# Redesigning a helical minibinder against a DUF6876 domain

An aspartate among aromatic side chains is the most distinctive feature of this site: an acidic group that asks for a positive partner, in surroundings that otherwise favor greasy contact. The target is a DUF6876 domain-containing protein from Chryseobacterium sp., and the binder is a minibinder of 84 residues.

Target sequence: MKNPGISANEFYNHLSGTEQYYTYFFGFVFTDGVKIIAEEEQCFWLIDCIVSYQLSEKFRQEEFQVWKLERVKETQFRLTATDGNNKVLATQDIPFSDFFFNEFTIWKEGNVLLLPIEH

Starting design: MKEEEERARELLYIPLLLFFRQSIKFKNEEEALKAQKDAEDIFDESFDNGKMSPEDKKLAEKLYRRVQRRFDKAKKHFEEEEEQ

Structure prediction before any mutation:
Amino acid sequence: MKNPGISANEFYNHLSGTEQYYTYFFGFVFTDGVKIIAEEEQCFWLIDCIVSYQLSEKFRQEEFQVWKLERVKETQFRLTATDGNNKVLATQDIPFSDFFFNEFTIWKEGNVLLLPIEH
Amino acid sequence: MKEEEERARELLYIPLLLFFRQSIKFKNEEEALKAQKDAEDIFDESFDNGKMSPEDKKLAEKLYRRVQRRFDKAKKHFEEEEEQ
Repeated sequence: MKNPGISANEFYNHLSGTEQYYTYFFGFVFTDGVKIIAEEEQCFWLIDCIVSYQLSEKFRQEEFQVWKLERVKETQFRLTATDGNNKVLATQDIPFSDFFFNEFTIWKEGNVLLLPIEH
Repeated sequence: MKEEEERARELLYIPLLLFFRQSIKFKNEEEALKAQKDAEDIFDESFDNGKMSPEDKKLAEKLYRRVQRRFDKAKKHFEEEEEQ
């Protein structure tokens, strides 16, 4: 049942593997799961945002990154990137998004954007 | 030259992507309108310079449309907040 009280990852927990990779800017690719959620939830802007950070050497050096989108209040969100440990790489306030769920996590591993469950 | 470096060079829309990332920070209709105009100007000046493959042109155009849709949604949201 679609409910904003769960994460997008939890709602789409059946997207546990990928059959193909889709080419994007700067040599990045994304999985079936990422593509499906981005299309269904109209959140490709999040993919664009994640890729835009990779233009910086600071982020390009980080082989593994955890990107977590979290609702703060109503239409206000916060996007946080970590290295998978306790190191915060970025925090981006997002004053407005119509994203349905309260939370959505995407991993960057090398040049691949994927869902944690697709790892 | 590596394919990755050559592709990055061919995708000379780095300013548009960086501008997009900054534009998700805008907090009112006035900032959204200015950001939208700036993105349009950058796209018009940069997009059709004759150096992009057809595939890269398609990707850049999709990005531009997503950016415009996000600006439109944000402008409408902030307009509605003011009107109550």

The aspartate is the target's Asp48. Around it lie Phe44, Trp45 and Ser52 on helices, Tyr24 and Phe25 on a strand, and Phe26, Phe96 and Asp98 in loops. The binder meets them with its first and third helices. Nobody has measured binding here; structures and outcomes alike are computed by a prediction model. Each trial edits the reference, the best design so far, and its edits are carried forward only if the prediction favors them.

## 1. Tyrosine in place of Lys25

This edit on helix 1 is predicted to be damaging, and the reference keeps Lys25. That lysine only grazes the target's Gln92 and Pro95, so there is little contact to lose. With tyrosine, the model finds no placement it trusts. Perhaps the larger aromatic ring is poorly accommodated in this version of the design.

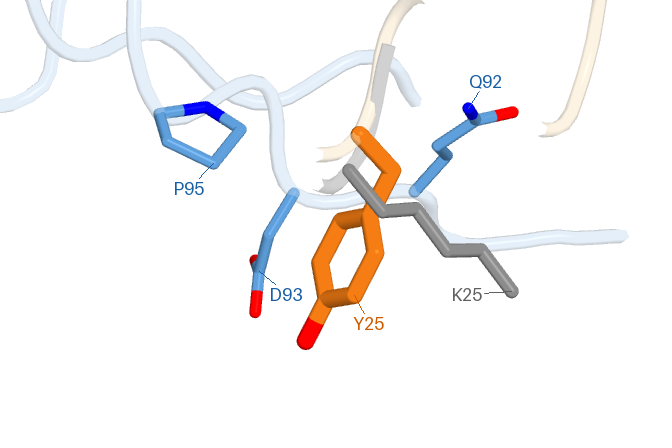
Close-up of tyrosine in place of Lys25, with the old side chain gray, the new one orange and the target's Gln92, Asp93 and Pro95 blue. The close-ups each come from a single predicted structure, whose polar contacts are dashed; the text counts only contacts that most of the models share.

## 2. Tyrosine in place of Arg21

The predicted effect is strongly negative, and Arg21 stays. In the reference this helix 1 residue lies against the target's Ser52 and Tyr53; the variant has no reliable placement. Tyrosine removes a positive charge, which may be part of the reason, although no acidic partner appears among the arginine's contacts.

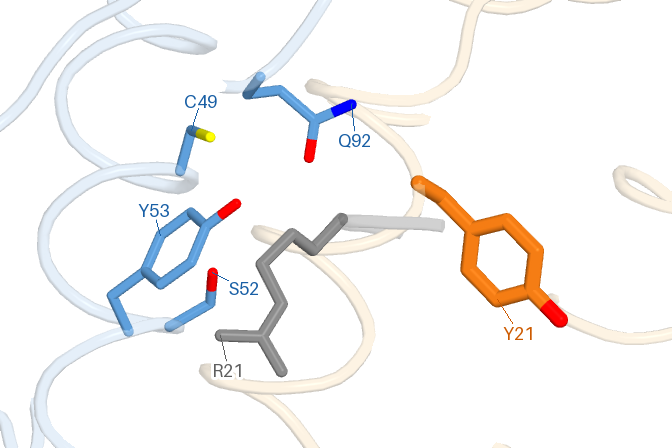
Close-up of tyrosine in place of Arg21, laid onto the earlier design's pose, near the target's Cys49, Ser52, Tyr53 and Gln92.

## 3. Serine in place of Leu59

The edit is predicted to be tolerated, with no clear gain or loss, so the reference is unchanged. Leu59, on helix 3, rests on the target's Tyr24 and Phe25, while serine keeps only the contact with Phe25. Serine is smaller and polar, yet the prediction hardly registers the difference, which suggests that this position is not critical.

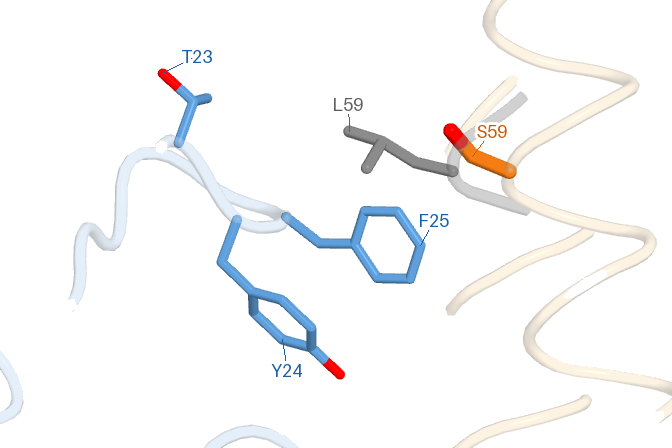
Close-up of serine in place of Leu59, beside the target's Thr23, Tyr24 and Phe25.

## 4. Asparagine in place of Lys25, methionine in place of Leu59

Together these edits are predicted to be neutral, and neither is carried forward. Asn25 still brushes the target's Gln92 but leaves Pro95. Met59 covers Tyr24 and Phe25 just as leucine does, as might be expected of another flexible, hydrophobic side chain. The binder's Arg66 loses its hydrogen bond to Tyr24, without visible cost to the prediction.

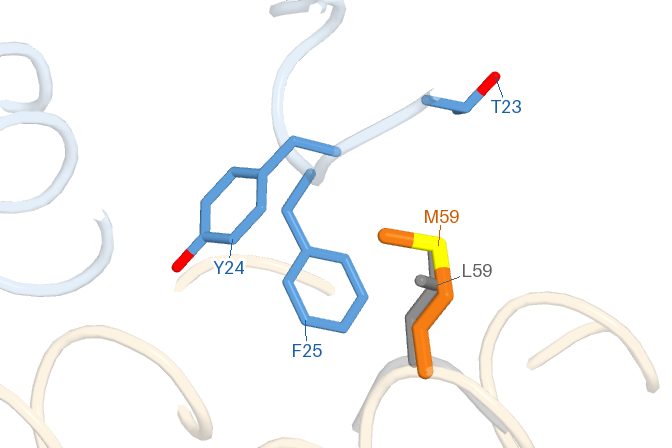
Close-up of methionine in place of Leu59, beside the target's Thr23, Tyr24 and Phe25.

## 5. Threonine in place of Ile24, valine in place of Phe78

The pair is predicted to impair binding severely, and the reference stands. Ile24 lies against the target's Gln92 and Ile94, whereas Phe78 makes only marginal contact with Phe96. No dependable pose remains. Threonine's polarity may suit the hydrophobic contact with Ile94 poorly, but the trial cannot separate the two edits.

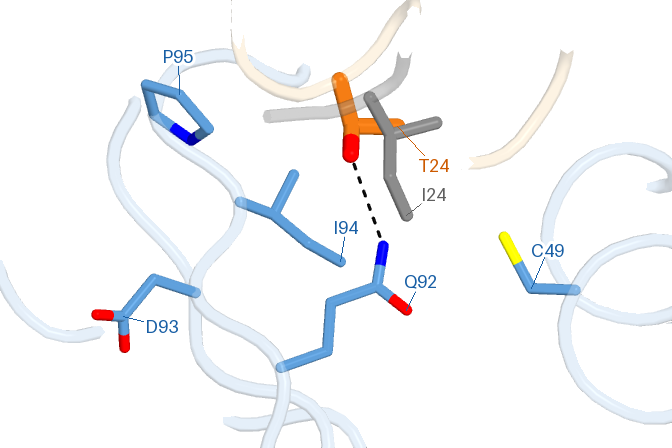
Close-up of threonine in place of Ile24, near the target's Cys49, Gln92, Asp93, Ile94 and Pro95.

## 6. Edits at positions 8, 17, 21 and 63

Methionine in place of Ala8, lysine in place of Leu17, alanine in place of Arg21 and lysine in place of Leu63 are together predicted to be highly damaging; none is kept. Ala8 has no steady contact. Leu17 covers the target's Phe26 and Ser52, Arg21 touches Ser52 and Tyr53, and Leu63 sits on Phe25 and Asp48. The complex loses its defined placement. Charged lysines in place of two buried leucines are a plausible cause, though blame cannot be assigned.

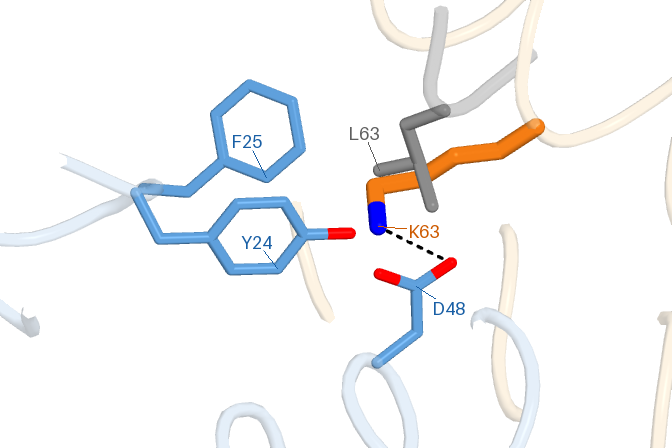
Close-up of lysine in place of Leu63, beside the target's Tyr24, Phe25 and Asp48.

## 7. Edits at positions 7, 63, 73 and 77

Glutamate in place of Arg7, histidine in place of Leu63, tyrosine in place of Lys73 and valine in place of His77 have a strongly negative predicted effect, and the reference is retained. Arg7 has no steady contact, and Leu63 covers Phe25 and Asp48. Lys73 bonds to the target's Gln42 and pairs its charge with Asp98; His77 lies on Thr75 and Phe96. The model commits to no pose for the variant. Losing the charge pair with Asp98 may contribute, but the edits are not isolated.

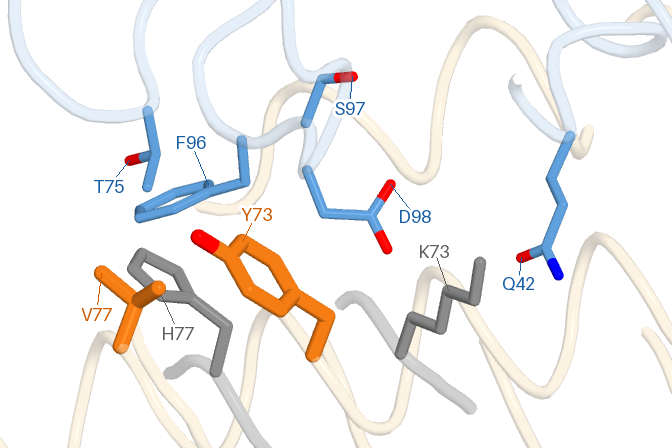
Close-up of tyrosine in place of Lys73 and valine in place of His77, near the target's Gln42, Thr75, Phe96, Ser97 and Asp98.

## 8. Edits at positions 11, 21, 66 and 73

Phenylalanine in place of Leu11, alanine in place of Arg21, lysine in place of Arg66 and tyrosine in place of Lys73 are predicted to be severely damaging in combination. Nothing is carried forward. Leu11 has no steady contact, but Arg66 forms a salt bridge with the target's Asp48, bonds to Tyr24 and covers Phe44. The interface is no longer predicted with confidence. Two positive charges disappear, at 21 and 73, which may matter, but the contributions remain entangled.

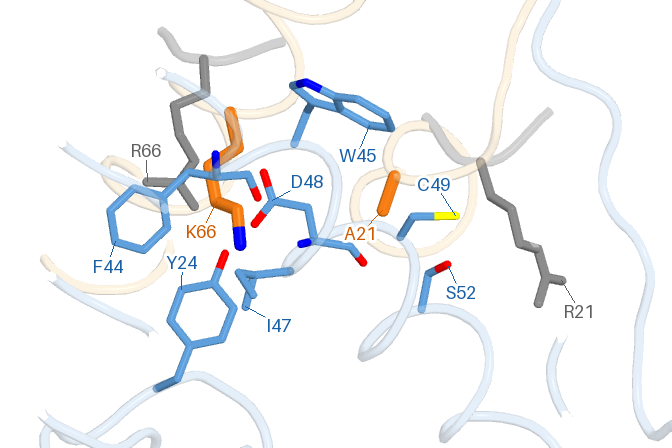
Close-up of lysine in place of Arg66 and alanine in place of Arg21, laid onto the earlier design's pose, with the target's Tyr24, Phe44, Trp45, Ile47, Asp48, Cys49 and Ser52.

## 9. Methionine in place of Leu59, glutamate in place of Arg70

This pair is predicted to be tolerated, leaving the reference as it is. Met59 keeps Phe25 but not Tyr24. Glu70 still lies on the target's Trp45, but it gives up the arginine's hydrogen bond to the backbone of Phe96 and brings a negative charge close to Asp98. New contacts from Leu17 to Asp48 and from Arg21 to Cys49 and Gln92 may offset those losses.

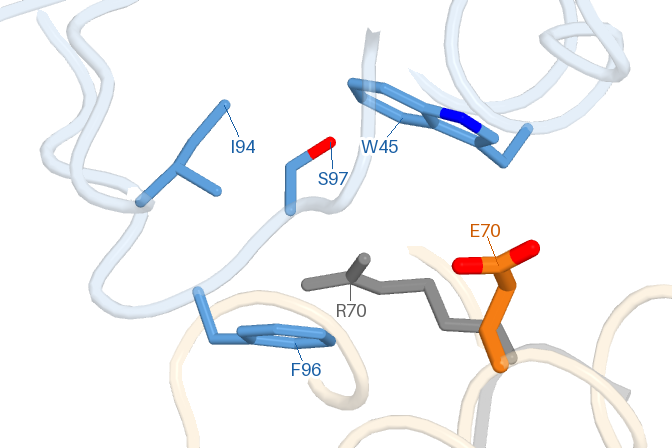
Close-up of glutamate in place of Arg70, near the target's Trp45, Ile94, Phe96 and Ser97.

## 10. Valine in place of Arg66

Made alone, this edit is predicted to impair binding severely, and Arg66 stays. The arginine's salt bridge with the target's Asp48, its hydrogen bond to Tyr24 and its cover of Phe44 all depend on a side chain that valine cannot imitate. No trustworthy pose survives. An uncharged residue opposite Asp48 is a likely reason.

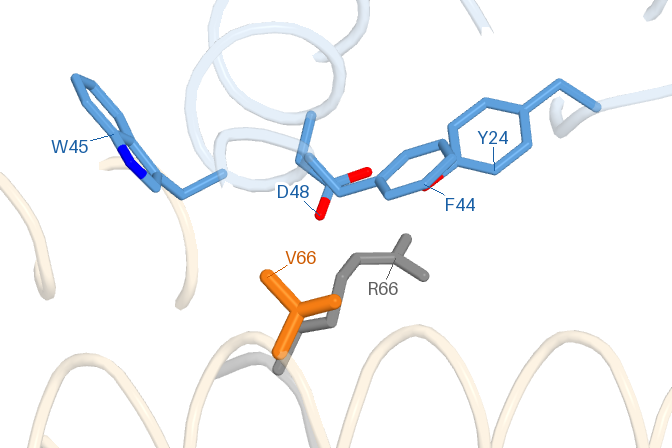
Close-up of valine in place of Arg66, beside the target's Tyr24, Phe44, Trp45 and Asp48.

## 11. Alanine in place of Ile14, methionine in place of Leu59

The predicted effect is positive, and both edits enter the reference. Ala14 merely skims the target's Phe26 and Leu55, which isoleucine covered more fully. Met59 holds Tyr24 and Phe25, while Arg66 again loses its bond to Tyr24. The contacts do not explain the gain; relief of crowding by the smaller alanine is one possibility, but neither edit is tested alone here.

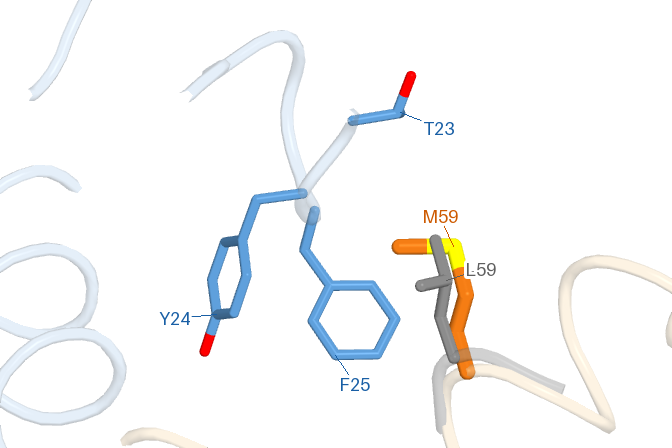
Close-up of methionine in place of Leu59, with the target's Thr23, Tyr24 and Phe25.

## 12. Lysine in place of Arg66

On the new reference, this edit is predicted to be severely damaging and is dropped. Arg66 currently covers the target's Phe44 and forms the salt bridge with Asp48. Lysine preserves the positive charge, yet the model loses confidence in the pose. Charge alone therefore seems insufficient, and arginine's larger head group may be needed.

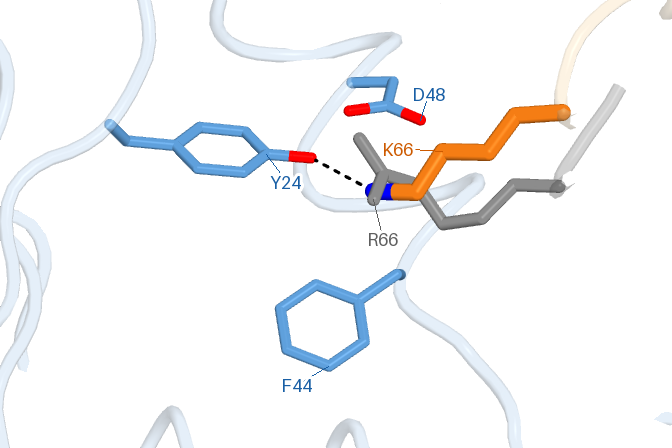
Close-up of lysine in place of Arg66, near the target's Tyr24, Phe44 and Asp48.

## 13. Alanine in place of Leu17

A strongly negative effect is predicted, so Leu17 remains. Leucine covers the target's Phe26, Ser52 and Leu55; alanine reaches only Ser52. Hydrogen bonds gained by Arg66 to Tyr24 and by His77 to Thr75 do not rescue the prediction. The likely reason is the loss of hydrophobic bulk.

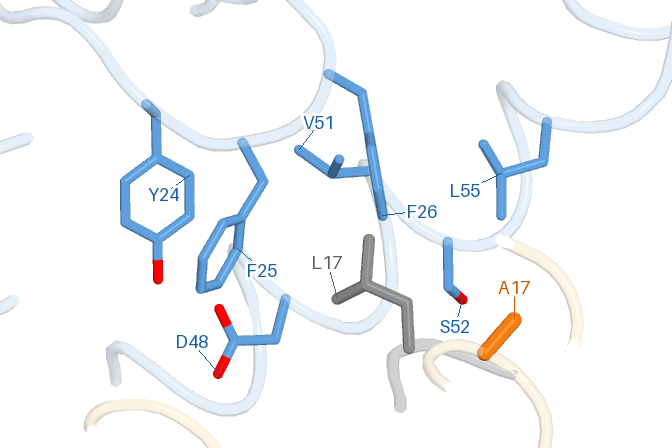
Close-up of alanine in place of Leu17, with the target's Tyr24, Phe25, Phe26, Asp48, Val51, Ser52 and Leu55.

## 14. Edits at positions 10, 13, 20 and 70

Aspartate in place of Glu10, alanine in place of Tyr13, methionine in place of Phe20 and glutamate in place of Arg70 are together predicted to be advantageous, and all four are carried forward. Asp10 adds a hydrogen bond to the backbone of the target's Phe26. Ala13 keeps Phe25 but leaves Phe26, which Ala14 now covers. Met20 stays on Trp45 and Asp48, and Glu70 on Trp45. Lys73 loses its contacts with Gln42 and Phe96. The new bond at Asp10 may help, but no single edit can claim the gain.

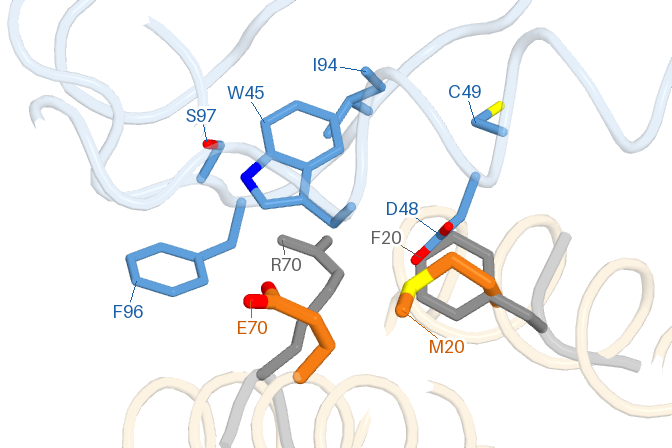
Close-up of methionine in place of Phe20 and glutamate in place of Arg70, near the target's Trp45, Asp48, Cys49, Ile94, Phe96 and Ser97.

## 15. Tyrosine in place of Lys25, on the current reference

Here the edit is predicted to improve binding, and Tyr25 joins the reference. Lysine and tyrosine both lie on the target's Gln92. Elsewhere Asp10 reaches Phe25, Leu17 reaches Val51 and Met59 reaches Thr23, while Ala14 leaves Phe26, Leu18 leaves Leu55 and Arg66 loses Tyr24. The same edit is unfavorable in the first trial, so its value appears to depend on the surrounding sequence, perhaps because the intervening edits make room for the ring.

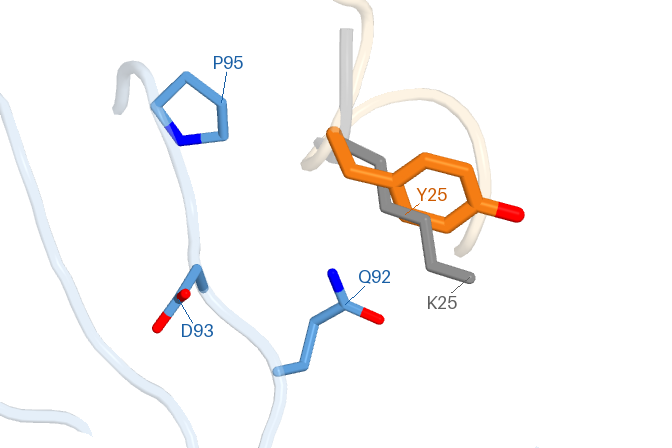
Close-up of tyrosine in place of Lys25, beside the target's Gln92, Asp93 and Pro95.

## 16. Glutamine in place of Arg21

This edit is predicted to be severely damaging, and arginine is kept. Strikingly, Gln21 retains the hydrogen bond to the target's Ser52 and the contact with Tyr53, and its backbone adds a bond to Gln92. Small contacts by Asp10, Leu17 and Met59 vanish. These changes hardly account for so large a drop; the lost positive charge is a tentative explanation.

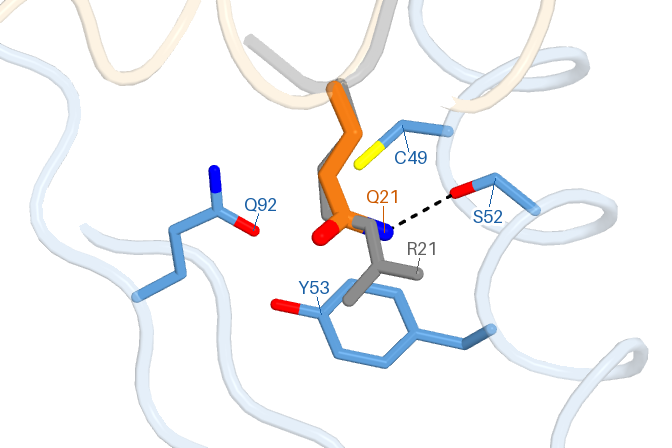
Close-up of glutamine in place of Arg21, near the target's Cys49, Ser52, Tyr53 and Gln92.

## 17. Serine in place of Asp72

The prediction turns against this edit, plainly though not drastically, and Asp72 stays. Neither residue has a steady contact with the target. Leu17 lets go of Val51 and Met59 of Thr23, but the contacts give no direct reason. An effect within the binder itself is possible.

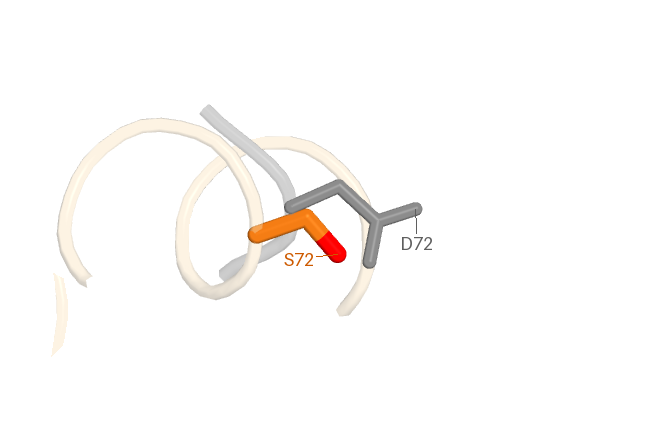
Close-up of serine in place of Asp72, where no target residue is close enough to be drawn.

## 18. Phenylalanine in place of Leu17

The predicted effect is strongly negative, and the reference keeps Leu17. Phenylalanine holds every target residue that leucine touches, namely Phe26, Asp48, Val51 and Ser52, and adds Tyr24 and Phe25. Meanwhile Asp10 loses Phe25, Tyr25 loses Gln92 and Met59 loses Thr23. The larger ring may disturb the neighboring fit.

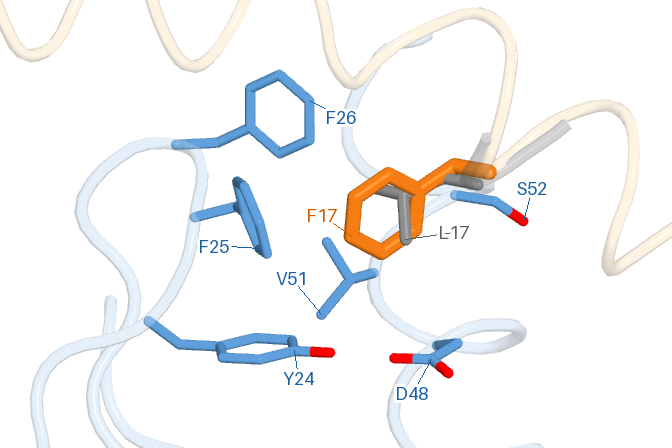
Close-up of phenylalanine in place of Leu17, with the target's Tyr24, Phe25, Phe26, Asp48, Val51 and Ser52.

## The final design

Final design: MKEEEERARDLLAAPLLLFMRQSIYFKNEEEALKAQKDAEDIFDESFDNGKMSPEDKKMAEKLYRRVQREFDKAKKHFEEEEEQ

The best design is the reference reached with Tyr25. It also carries Asp10, Ala13, Ala14, Met20, Met59 and Glu70, and is predicted to be far better than the starting design.

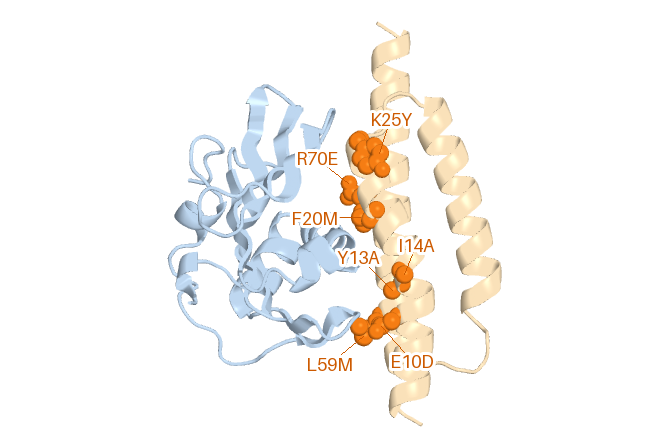
The whole final complex, with the target pale blue, the binder pale orange and the side chains that differ from the start shown as orange spheres.

## What this target wants from a binder

The predictions favor arginine at binder position 66, facing the target's Asp48 and Phe44: neither valine nor lysine substitutes for it. They also favor arginine at 21, beside Ser52 and Tyr53, where tyrosine and glutamine each fail alone, even though glutamine keeps the local contacts.

Position 17 calls for a hydrophobic side chain of intermediate size. Alanine appears too small and phenylalanine too large for the surface around Phe26 and Ser52. Hydrophobic residues also look sensible at 24 and 63, and lysine at 73 opposite Asp98, but replacements there are tried only alongside other edits.

Position 59 is more forgiving: serine is tolerated, and methionine is accepted in company. Position 25 depends on context, since tyrosine helps only in the later background. The small residues at 13 and 14, aspartate at 10, methionine at 20 and glutamate at 70 belong to favored combinations, so their separate merits remain open.

The predictions advise against giving up either key arginine, resizing Leu17, or judging an edit by its contacts alone. Asp72 touches nothing on the target, yet replacing it is still predicted to cost binding.